The target is a bacterial DUF1554 domain-containing protein: MKQHIFLLAAMAALGVVSSDRGQSIGAEGAQASPAMSFFVTSTGSKTANLGGLRGADKVCRDLASAVGLGNKTWRAYLSAERDPDNGNKPTDARSRIGTGPWSNAKGVVVAKDLDELHARKGDADVFLDERGQRVPGQWPDSPKPTVHDILTGSTADGRVMAGKTCNDWTSEASDQQAQVGHSDGLGPGGDPSGRYAIWNSSHENGSCADTAPRGGAGRIYCFAAK

The starting binder is a nanobody, numbered sequentially along its chain: QVQLVESGGGLVQAGGSLRLSCAASGLVFSLFGVGWFRQAPGKEREFVAAIYDHGFTKYADSVKGRFTISRDNSKNTQYLQMNSLKPEDTAVYYCAASTGDEDLTAERVDYWGQGTQVTVSS

This is the structural model for those sequences.
Amino acid sequence: MKQHIFLLAAMAALGVVSSDRGQSIGAEGAQASPAMSFFVTSTGSKTANLGGLRGADKVCRDLASAVGLGNKTWRAYLSAERDPDNGNKPTDARSRIGTGPWSNAKGVVVAKDLDELHARKGDADVFLDERGQRVPGQWPDSPKPTVHDILTGSTADGRVMAGKTCNDWTSEASDQQAQVGHSDGLGPGGDPSGRYAIWNSSHENGSCADTAPRGGAGRIYCFAAK
Amino acid sequence: QVQLVESGGGLVQAGGSLRLSCAASGLVFSLFGVGWFRQAPGKEREFVAAIYDHGFTKYADSVKGRFTISRDNSKNTQYLQMNSLKPEDTAVYYCAASTGDEDLTAERVDYWGQGTQVTVSS
């Protein structure tokens, strides 16, 4: 019945708050390190209509909040050609995300700064979702379907790629398209161009109406700017 | 509904040439990894050649230098030019496409054609 009267009072007073070193956090389905400042979203969108940069940032915030990190300033890594919050001028994805360092859900450093971030390749064990899971891709024994195509609208150095932002993330049109990168840095082997290794700018997705056919799910990258 | 339709198979003497074609409907070849596999009687289906969205090509070692894959995006058609044919090239040849942007392997092919017989006589 209520040995809990003692437990409730003692739990409030006795250090029931003494940390269970990461196990209670892990047991509740969140494996995010408190240092997490980067993730690939675990959810996606059928179309590239994310509700613009603001809608995409809200997705980042909501997912981070679900793992206890909503107090950071989360930004989607997306470029836009006419950003309403930048006087309808272009906004480069790299300008939205702060200066680093950034760590994934397991506390592994993704990059120390913007230069290192834009020089590195994709990696299935580094570009994790907010719950510490690998994004389904071309790595061994990956679940199907492949969803390693991540929307960016950006060049490899994180700048706006004109005509590849699905009308600044508001389009559901089949004759428009987005630039995507490969979160795991994988694709057909032996390609001398190296394009499939580029986490933020591998190729276009072919359609704003359906993010799936070329190996995506309308997922985005989220970075804590602060 | 995706359809892949092969043509151009047949009987040819060793040293000869054939050109296989595969026309697609319901799928835009220029956006995918597409290619060819083959299967001889009693053997597993094996990779022959692939062409990817930006024009990068791959070949099985056994056909490298003799076969050339190409694509005509205006006709949504891919081709396999097979030169210097050998009796060991005898097989049913299958057009293949993958909707994932991945290596074209038998496990990752999403769409197969019906196959076209190539027979190389000695």

All structures and outcomes here are computed predictions; none comes from an experiment.

## Step 1: F32L, Y52L and G100D

The binder's F32 (CDR1) rests on target P213, and its Y52 (CDR2) on target P188. G100 (CDR3) just brushes target P213, R214 and G215. With these swaps, predicted association seems to deteriorate sharply.

The variant cannot be placed reliably on the target. Losing aromatic rings against prolines could hurt, as could crowding at position 100. The starting design remains the parent.

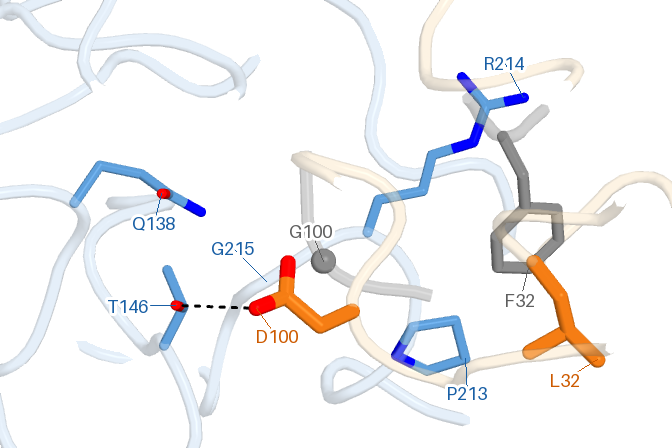
G100D and F32L near target P213, R214 and G215, with old side chains in gray, new ones in orange and target residues in blue. Dashes in these pictures mark polar contacts in a single prediction; the text goes by what most predictions agree on, which may be fewer bonds.

## Step 2: E102F and D103A

In CDR3, E102 lies against target Q138 and hydrogen-bonds to T146, while D103 touches target P188 and bonds to the G189 backbone. The mutant is expected to bind less avidly than the parent.

No dependable binding arrangement emerges. Neither new side chain can form hydrogen bonds, which may explain the loss, and both are dropped.

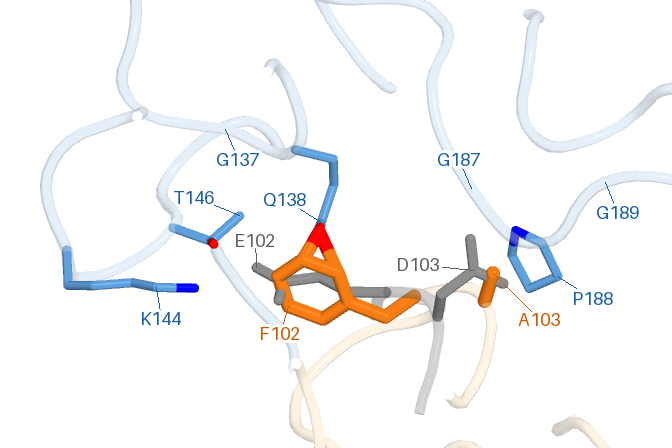
E102F and D103A near target Q138, T146, P188 and G189.

## Step 3: G33S

G33, in CDR1, has no lasting contact with the target. The G33S variant shows reduced predicted binding.

Its placement is uncertain, so contacts offer no explanation. The parent keeps its glycine.

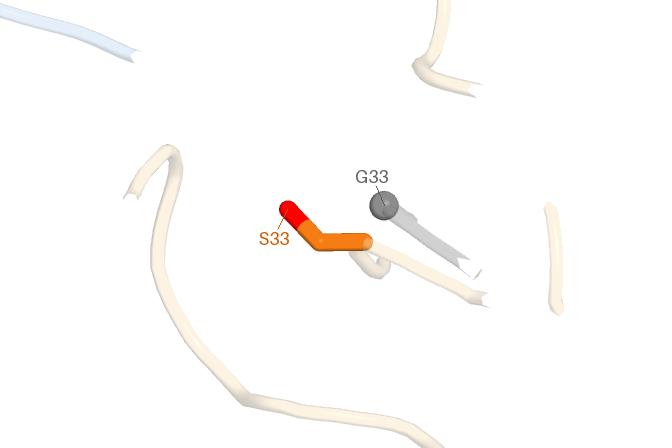
G33S, with no target residue near enough to draw.

## Step 4: D53F and H54D

In CDR2, D53 hydrogen-bonds to target Y196 and forms a salt bridge with R214. Its neighbor H54 bonds to target D191, R195 and Y196. With D53F and H54D, modelled association seems to weaken.

The variant has no clear position on the target. The swaps probably disrupt this polar network, and an aspartate at 54 may be repelled by target D191. Neither is kept.

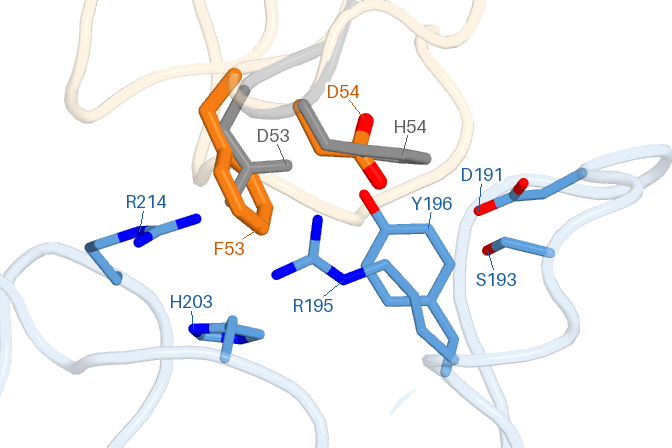
H54D and D53F laid onto the parent's pose, near target D191, R195, Y196 and R214.

## Step 5: T99Q and D103E

In CDR3, T99 pairs backbone to backbone with target R214, and D103 meets target P188 and G189. The mutant should, by prediction, bind more avidly than the parent.

Q99 bonds to the backbone of target T146 and A212 and leans on G215. E103 keeps the aspartate's contacts and adds a bond from its backbone to target Q138. CDR1 gains contacts too, though binder D53 loses its salt bridge. Longer polar side chains may reach the target's loops more easily, but neither swap can be credited alone. This is the new parent.

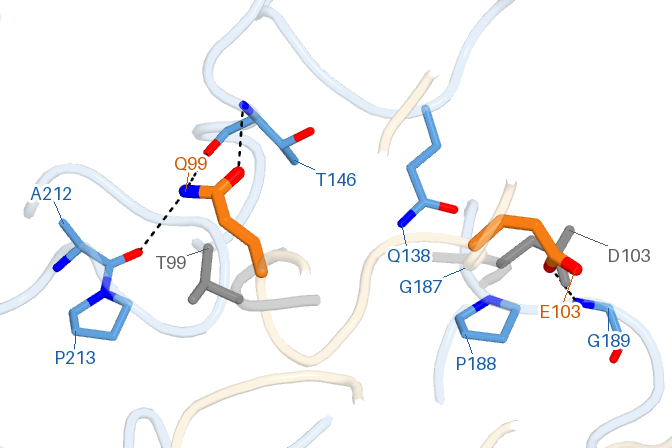
D103E and T99Q near target Q138, T146, P188, G189 and A212.

## Step 6: V28I

V28, in CDR1, makes no regular contact with the target. The V28I variant shows essentially unchanged predicted binding.

Isoleucine stays out of contact too, so its extra carbon presumably has little to act on. The parent stands.

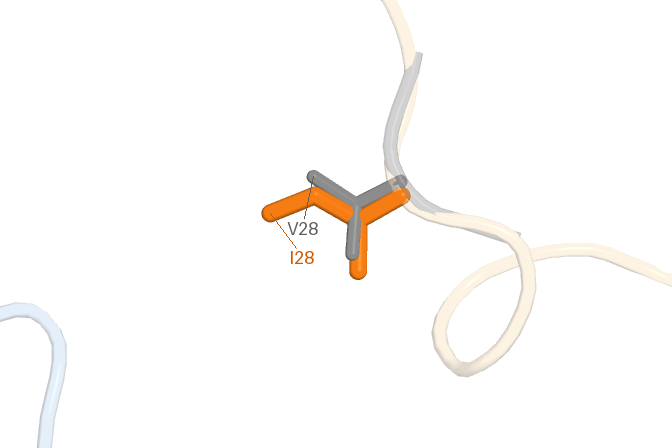
V28I, with no target residue within drawing range.

## Step 7: D101N

In CDR3, D101 hydrogen-bonds to target H148, H182 and H203, close to the like-charged D149. With D101N, predicted association seems to deteriorate.

N101 bonds to target Y196 instead of the histidines, and binder E103 loses its bond to target Q138. Asparagine has nearly the same shape but no charge, suggesting that the histidine cluster favors a carboxylate despite the nearby acid. D101 stays.

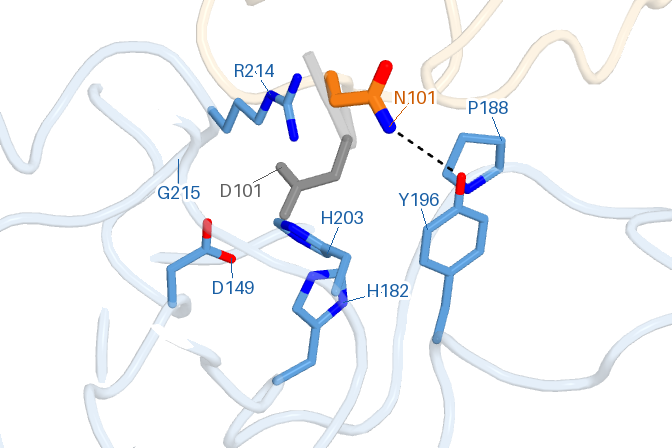
D101N near target D149, H182, Y196 and H203.

## Step 8: V28I, F29S and L31I

In CDR1, V28 and F29 have no stable target contacts, while L31 sits against target G206 and P213. The triple mutant is predicted to bind more tightly than the parent.

I28 remains out of contact, S29 grazes target G206 and R214, and I31 grazes R214. Binder F32 now nestles against target P188, Y196 and H203, although binder S30 and Q99 lose hydrogen bonds. The swaps may together let the loop seat F32 better. All three carry forward.

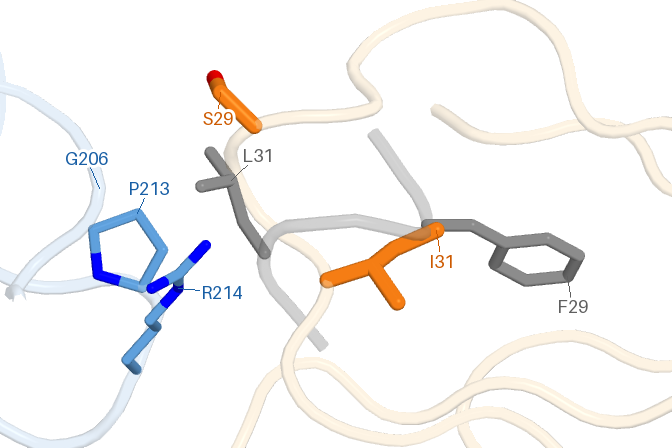
L31I and F29S near target G206, P213 and R214.

## Step 9: S29Y, I31E and F56R

Binder S29 and I31 lightly touch target R214, and F56 (CDR2) lies along target G190, D191 and P192. The variant shows greatly reduced predicted binding.

No trustworthy complex emerges. Arginine may be a poor substitute for a flat ring against this loop, but bulk at 29 or charge at 31 could also be responsible. The parent is unchanged.

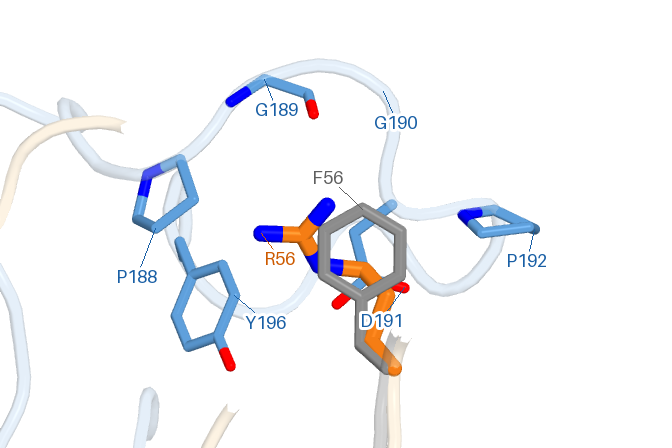
F56R laid onto the parent's pose, near target G190, D191 and P192.

## Step 10: G33S

Binder G33 still has no consistent target contact. With G33S on this parent, modelled association seems to improve.

S33 forms no lasting contact either, so the gain has no direct explanation. The same swap hurt in step 3, so its effect apparently depends on the surrounding loops, which have since changed. S33 joins the parent.

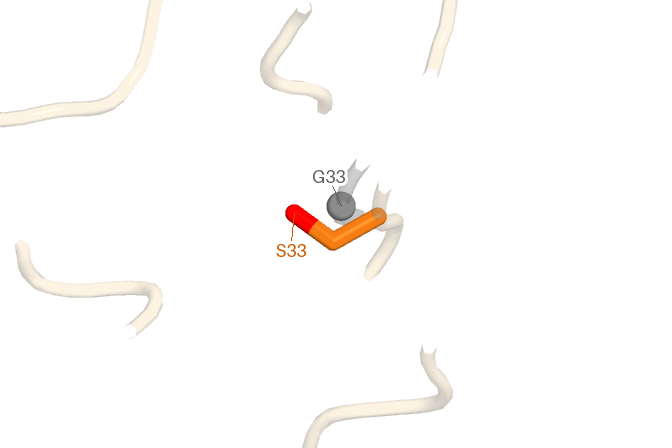
G33S, with no target residue close enough to show.

## Step 11: S29N, I31R and R108F

The backbones of binder S29 and I31 now both bond to target R214, while R108 (CDR3) sits near the like-charged target K144. The mutant is expected to bind far less avidly than the parent.

N29 loses contact, and F108 rests on target K144. R31 forms a salt bridge with target E204 but brings positive charge close to R214. Binder D53 gains salt bridges, while F32 leaves target Y196 and H203. Disturbing CDR1 plausibly costs more than the new contacts return, and the swaps are discarded.

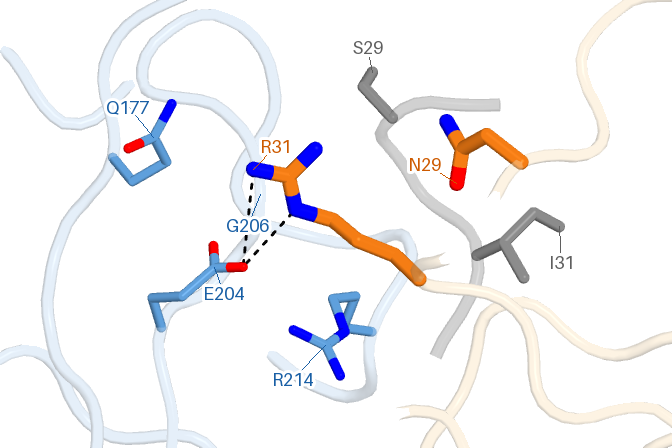
I31R and S29N near target E204, G206 and R214.

## Step 12: F56R, D101H and E103I

Binder F56 covers target G190 to P192, D101 engages the target's histidine cluster, and E103 bonds to the target's G189 backbone. The variant shows much weaker predicted binding.

Where it would sit is unclear. Removing two hydrogen-bonding acids and an aromatic ring probably strips away too much, though their shares cannot be separated. The parent stays.

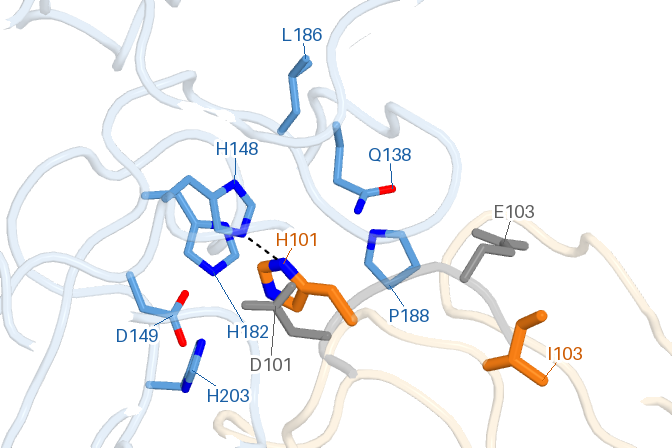
D101H and E103I near target H148, H182, P188 and H203.

## Step 13: D53W and D101Q

Binder D53 bonds to target Y196, and D101 to the target's histidines, Q138 and R214. With D53W and D101Q, predicted association seems to deteriorate severely.

The complex is too uncertain to read contacts from. Losing the charge at 101 is a likely cause, as in step 7, and tryptophan may crowd position 53. Both swaps are dropped.

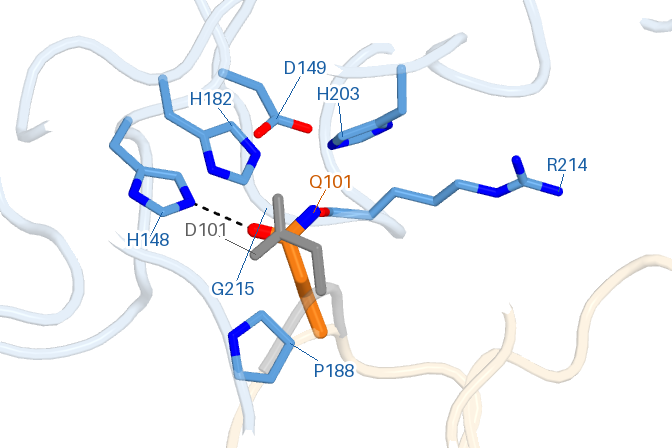
D101Q near target H148, D149, H182 and H203.

## Step 14: G100Y

Binder G100 only skims target P213 and R214. The G100Y mutant should, as modelled, bind far less avidly than the parent.

Y100 finds no stable partner, and the backbone-to-backbone bond with target R214 shifts from binder D101 to Q99. Glycine's small size or flexibility may be what lets CDR3 position D101, which would also fit step 1. G100 stays.

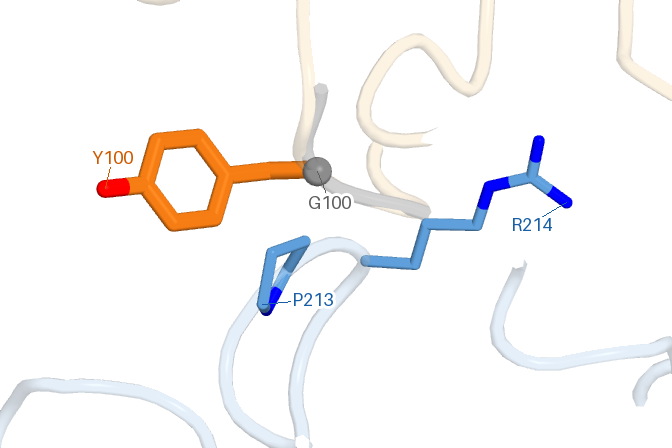
G100Y near target P213 and R214.

## Step 15: I31L, S33G and R108N

Binder I31 bonds through its backbone to target R214, S33 has no regular contact, and R108 lies near target K144. The variant shows reduced computed binding.

L31 keeps the backbone bond, while G33 and N108 make no lasting contact. Removing the like-charge pairing is not enough to help here. The contacts don't explain the loss, though undoing step 10 may contribute. The parent stands.

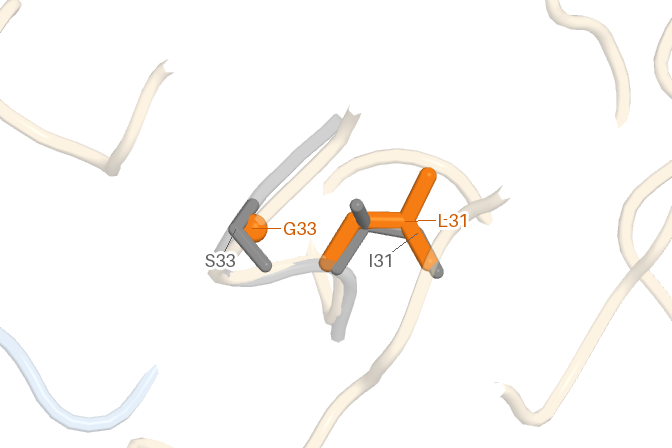
I31L and S33G, with no target residue near enough to draw.

## Step 16: S29W and R108Q

Binder S29 bonds through its backbone to target R214, and R108 neighbors target K144. With S29W and R108Q, modelled association seems to weaken greatly.

W29 has no steady partner, and Q108 only grazes target K144. Binder S30, I31 and F32 all lose contacts, although D53 and H54 gain some. The bulky tryptophan may dislodge CDR1, but its effect is not isolated. Neither swap is kept.

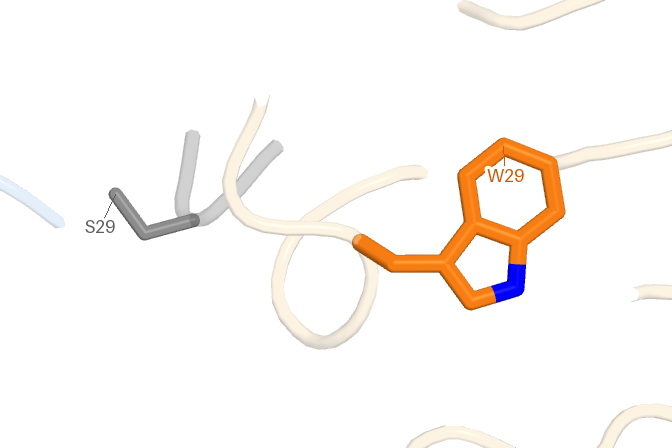
S29W, with the parent laid onto the variant's pose and no target residue close enough to draw.

## What this target wants

The best design comes from step 10, carries V28I, F29S, L31I, G33S, T99Q and D103E, and is predicted to bind far better than the start: QVQLVESGGGLVQAGGSLRLSCAASGLISSIFSVGWFRQAPGKEREFVAAIYDHGFTKYADSVKGRFTISRDNSKNTQYLQMNSLKPEDTAVYYCAASQGDEELTAERVDYWGQGTQVTVSS

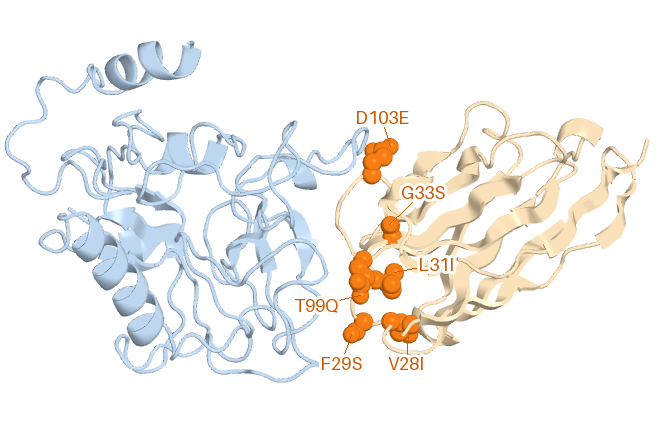
The final complex, with the target in pale blue, the binder in pale orange and side chains that differ from the start as orange spheres.

In CDR3, the predictions most clearly favor an aspartate at 101, facing target H148, H182 and H203, with a glycine before it. Combined swaps also support hydrogen-bonding acids at 102 and 103, toward target T146 and G189, and glutamine at 99, against target P213.

In CDR2, they favor the starting residues, though these are only changed in groups. Aromatic Y52 and F56 lie against the target loop from P188 to P192, while polar D53 and H54 bond around target Y196. Binder K58 bonds to target G189 but is untested.

In CDR1, they favor serine at 29 and isoleucine at 31, in a loop whose backbone holds target R214 while F32 rests on target P188, Y196 and H203. Serine at 33 helps in this setting, though not in the starting design.

The predictions disfavor neutralizing 101 or enlarging 100, along with combinations that put bulk at 29, charge at 31 or arginine at 56. New salt bridges do not rescue the variants that unseat CDR1.